# A nanobody against a DUF4287 domain-containing protein

The surface covered by this nanobody was largely helical, with hydrophobic side chains set among charged ones and loop residues at its margins. It belonged to a DUF4287 domain-containing protein from the Bacteroidota/Chlorobiota group. All structures and effects described here were predicted computationally, and real binding may differ.

Target sequence, possibly a single domain: MSFQAYLDNIKAKTGKTPEDFQKLAEAKGLLEKGALKPTTKAGDIVQWLKEDFELGHGHAMAIYAWFKGKRE

Starting nanobody: EVQLVESGGGLVQPGGSLRLSCAASGFTISRYDFAWFRQAPGKEREGVSGIEVSSGTTYYADSVKGRFTISSDNAKNTVYLQMNSLRPEDTAVYYCARRVNGPYGWGIELYVSYWGKGTLVTVSS

Residues are numbered sequentially along each chain, without an antibody numbering scheme. At the outset, the binder's CDR3 loop made most of the contacts, reaching target K16, the stretch from D20 to A27, and D52 to E54. Every replacement was made in the binder, on the best design so far.

## Y104E

In CDR3, Y104 lay against target A27 and hydrogen-bonded to its backbone. The replacement Y104E left the predicted stability of the complex about unchanged. Glutamate made no steady target contact, suggesting that the tyrosine's contacts were dispensable in this design. The starting sequence was retained.

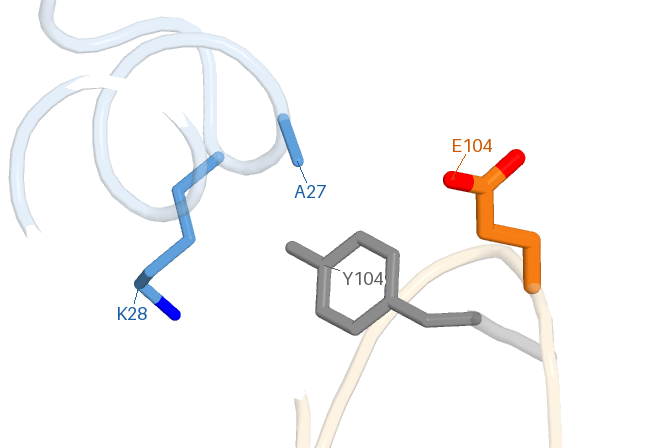
Y104E near target A27 and K28, with the old side chain gray, the new one orange and target residues blue. Dashes in these pictures mark polar contacts in a single prediction; only those that persist from model to model count as bonds in the text.

## Y111F

CDR3 residue Y111 rested on target L24. The binder with Y111F was predicted to outbind the starting design and was carried forward. Phenylalanine reached both L24 and A27, while binder N101 gained a backbone hydrogen bond to target K28. A ring without a hydroxyl probably suited this nonpolar patch better.

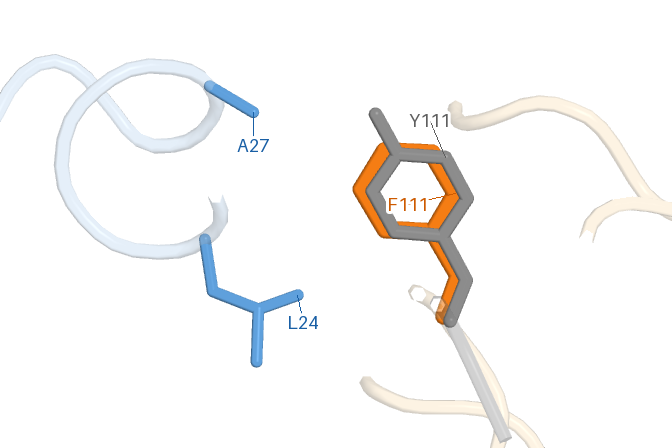
Y111F beside target L24 and A27.

## Y104F

Y104, now lying against target A27 and K28, was replaced by phenylalanine. Predicted affinity declined from that of the best design so far, and tyrosine stayed. The new ring touched the same residues, so the contacts did not explain the loss.

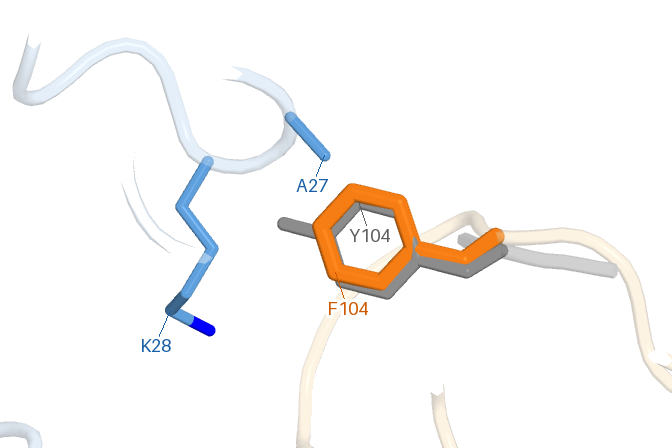
Y104F beside target A27 and K28.

## Y104W

The same tyrosine, alongside target A27 and K28, was exchanged for tryptophan. Here the replacement sharply lowered predicted binding and was dropped. The variant could not be placed reliably on the target, perhaps because the larger ring was hard to accommodate.

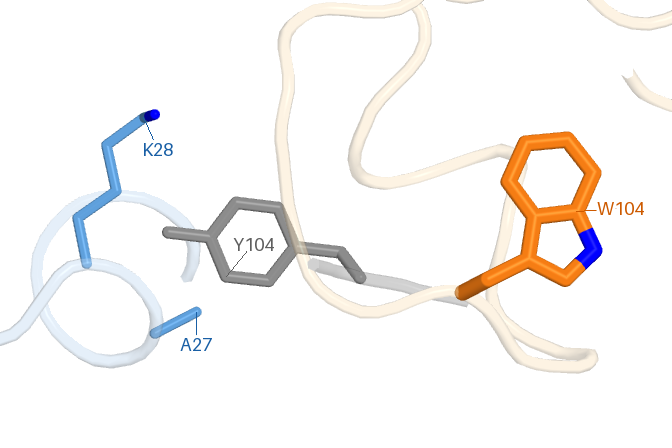
Y104W laid onto the earlier design's pose, near target A27 and K28.

## S113K

S113 in CDR3 touched target F53 and hydrogen-bonded to the backbone of D52. With S113K, computed binding came out far weaker than for the best design so far, so serine remained. No dependable pose emerged. Lysine may have been too long for a site so close to the target backbone.

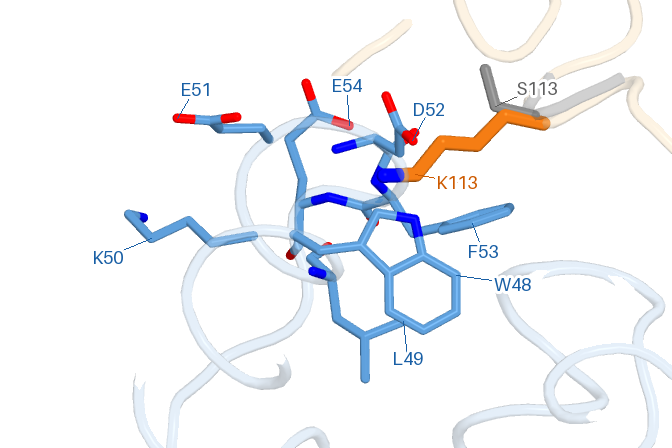
S113K laid onto the earlier design's pose, near target W48 through E54.

## Y32R

Y32 in CDR1 only grazed target E51 and E54. In silico, the Y32R variant's affinity improved, making it the best design so far. Arginine formed a salt bridge with E54 and a hydrogen bond to the E51 backbone, as befits a long, positive side chain at an acidic edge. These gains apparently outweighed the loss of hydrogen bonds from binder N101, E109 and Y114 to target K28, K16 and E54, respectively.

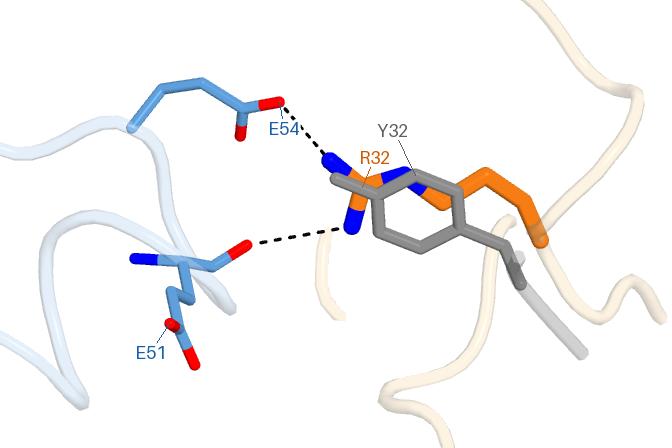
Y32R beside target E51 and E54.

## L110I

L110 in CDR3 lay across target D20, K23 and L24 and made a backbone hydrogen bond to K16. The replacement L110I destabilized the modelled complex and was not kept. Isoleucine preserved these contacts except the one with K23. Branching nearer the backbone probably shortened its reach along the helix.

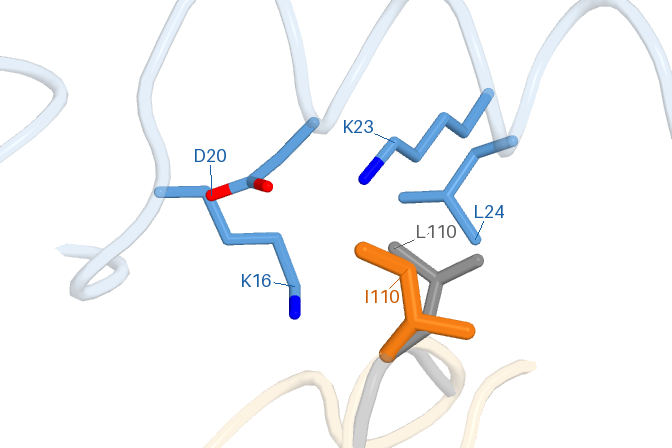
L110I among target K16, D20, K23 and L24.

## V100W

V100 in CDR3 nestled against target D52 and F53. The binder with V100W was predicted to fall far short of the best design so far, and valine stayed. Its position on the target became uncertain, plausibly because tryptophan overfilled a space suited to a compact side chain.

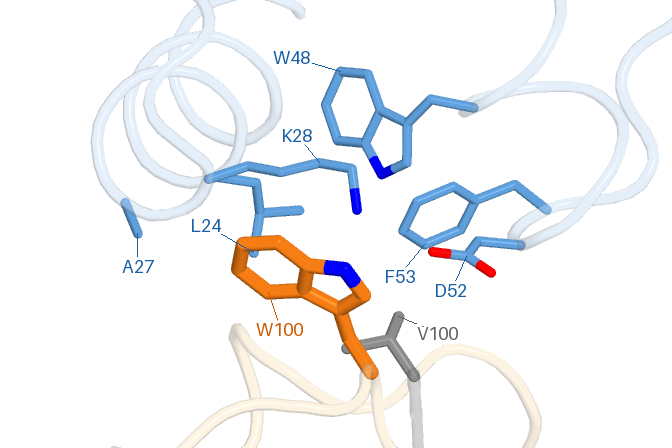
V100W with target L24, A27, K28, W48, D52 and F53.

## R32Y and Y104P

This variant restored tyrosine in place of R32, the partner of target E51 and E54, and put proline in place of Y104, which touched target A27. Predicted affinity declined steeply, and neither replacement was kept. Y32 merely brushed E51 and P104 made no steady contact, although binder E109 regained its backbone bond to target K16. Given the earlier Y32R result, losing arginine probably contributed, but proline's share was unknown.

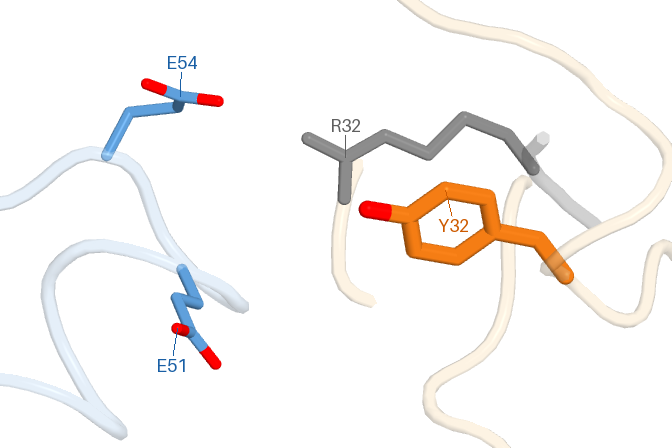
R32Y beside target E51 and E54.

## R98N and V112K

In CDR3, R98 formed a salt bridge with target E54 and a hydrogen bond to the D52 backbone, while V112 made a backbone hydrogen bond to target K16. Here R98N and V112K together greatly lowered predicted binding and were discarded. No reliable pose was found. Asparagine removed a charge pair and lysine added positive charge near K16, so either could have been responsible.

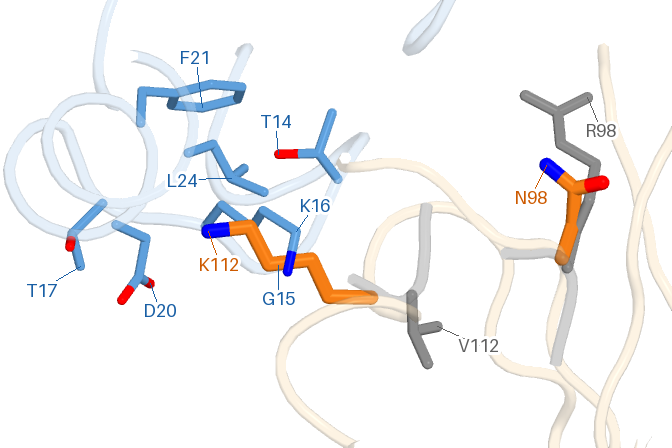
V112K and R98N laid onto the earlier design's pose, with target T14 through T17, D20, F21 and L24.

## S113F

S113, still touching target F53, was replaced by phenylalanine. With this replacement, computed binding came out much weaker, and serine was retained. The variant had no convincing pose. Although aromatic rings can pack well together, there was probably too little room for another beside F53.

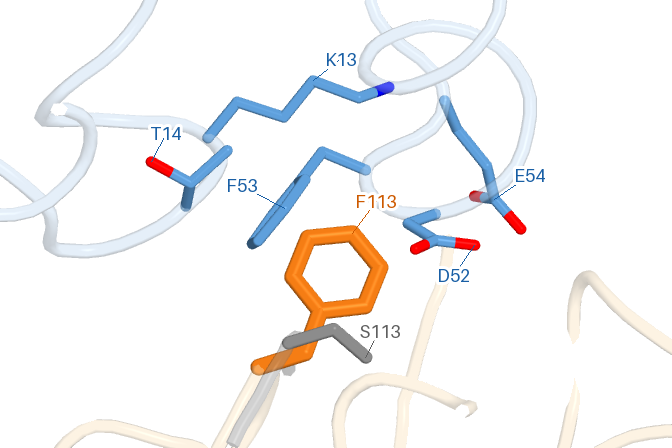
S113F with target K13, T14, D52, F53 and E54.

## R98Y

R98, bonded to target E54 and the D52 backbone, was changed to tyrosine. In silico, affinity fell far below that of the best design so far, and arginine stayed. The complex could not be modelled with confidence. Both neutral replacements tried here would have abolished the salt bridge, suggesting that this site needed arginine's charge and reach.

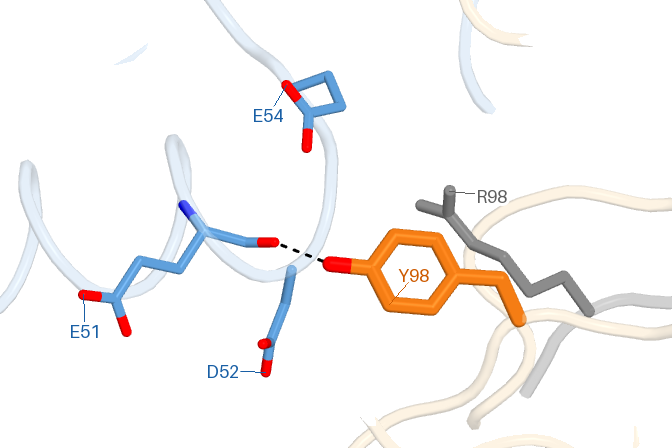
R98Y near target E51, D52 and E54.

## S113Q

Glutamine took the place of S113 against target F53. The replacement strongly destabilized the predicted complex and was set aside. Q113 touched F53 and bonded to the D52 backbone, and binder Y114 regained its packing and hydrogen bond with target E54. However, binder V100 lost contact with D52 and F53, suggesting that the longer side chain fitted at the expense of nearby packing.

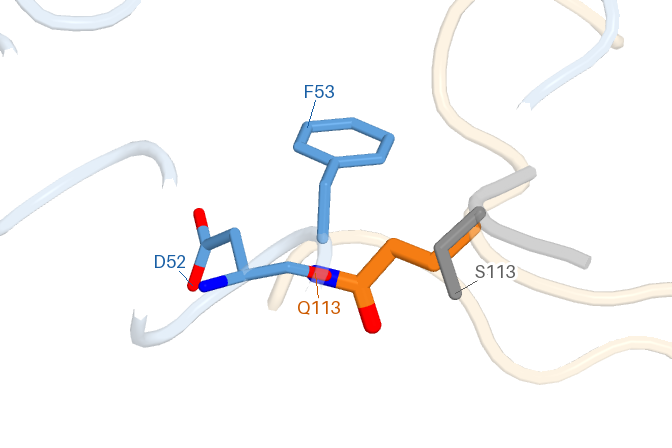
S113Q beside target D52 and F53.

## S113W

The same serine, next to target F53, was exchanged for tryptophan. The binder with S113W was expected to bind far less well than the best design so far and was not pursued. It lacked a trustworthy pose, consistent with crowding at this position.

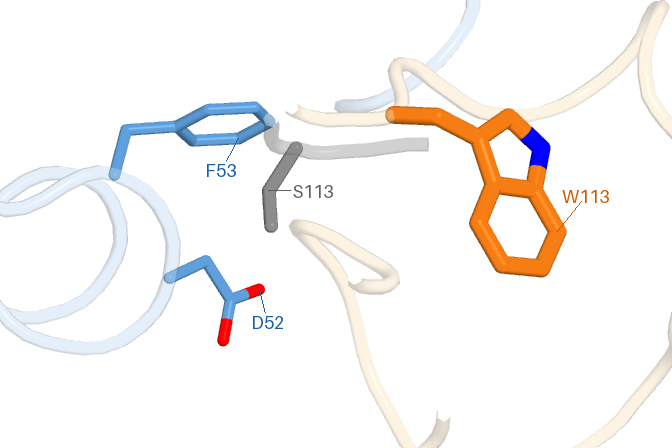
S113W laid onto the earlier design's pose, near target D52 and F53.

## G102L and E109L

In CDR3, G102 had no steady target contact and E109 only skimmed target K16. With both replaced by leucine, predicted affinity improved, and the pair was carried forward. L102 packed against target A27 and K28, whereas L109 remained marginal. Binder V100 also reached target L24, and N101 made backbone hydrogen bonds to target K28 and D52. Added nonpolar contact was a plausible cause, but neither replacement was tested alone.

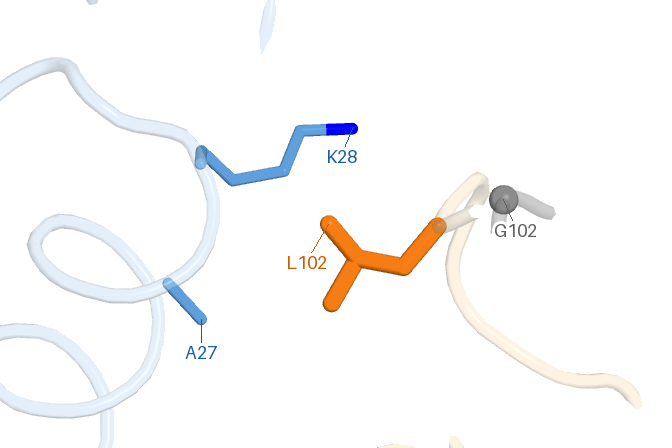
G102L beside target A27 and K28.

## Y104E and S113A

Y104, by now scarcely touching target A27, became glutamate, and S113, against target F53, became alanine. Here the pair lowered predicted binding and was not kept. E104 made no steady contact, and A113 still touched F53. Y104E had been neutral earlier, which hinted at a role for the serine hydroxyl, but the surrounding design had since changed and the cause remained uncertain.

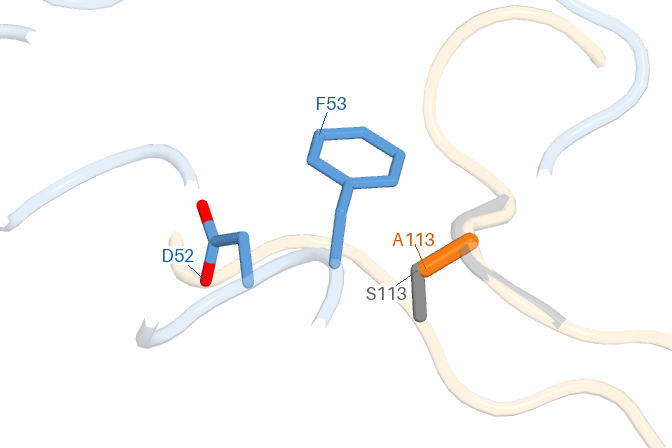
S113A beside target D52 and F53.

## The resulting design

The best design overall combined Y32R, G102L, E109L and Y111F. It had a confidently modelled interface and was predicted to bind far better than the starting nanobody.

Final sequence: EVQLVESGGGLVQPGGSLRLSCAASGFTISRRDFAWFRQAPGKEREGVSGIEVSSGTTYYADSVKGRFTISSDNAKNTVYLQMNSLRPEDTAVYYCARRVNLPYGWGILLFVSYWGKGTLVTVSS

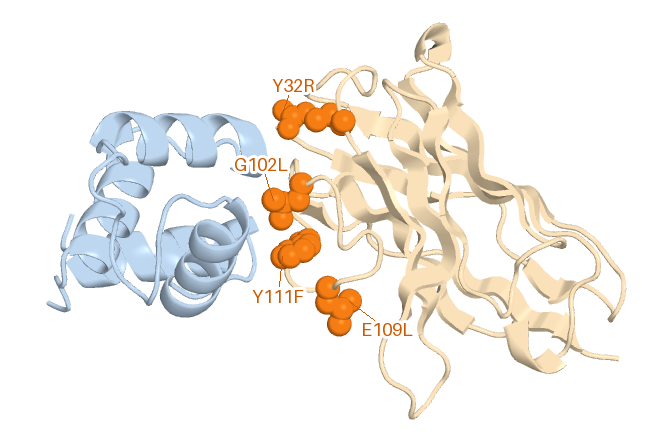
The whole final complex, with the target pale blue, the binder pale orange and side chains that differ from the start as orange spheres.

## What this target wants from a binder

At the target's acidic edge, the predictions favored arginine at binder positions 32 and 98, each pairing with E54 and bonding to nearby backbone. Along the helix from target D20 to K28, they favored nonpolar side chains: leucine at binder 110, phenylalanine at 111 and, tested only together with L109, leucine at 102. Backbone hydrogen bonds from binder L110 and V112 to target K16, and from binder N101 to target K28 and D52, also supported the modelled interface.

Near target D52 and F53, the predictions favored small side chains, valine at binder 100 and serine at 113. They argued against tryptophan at 100, anything long or aromatic at 113, isoleucine at 110 and removal of either arginine. At binder 104, no replacement improved on tyrosine, and the other aromatic side chains tried there fared worse.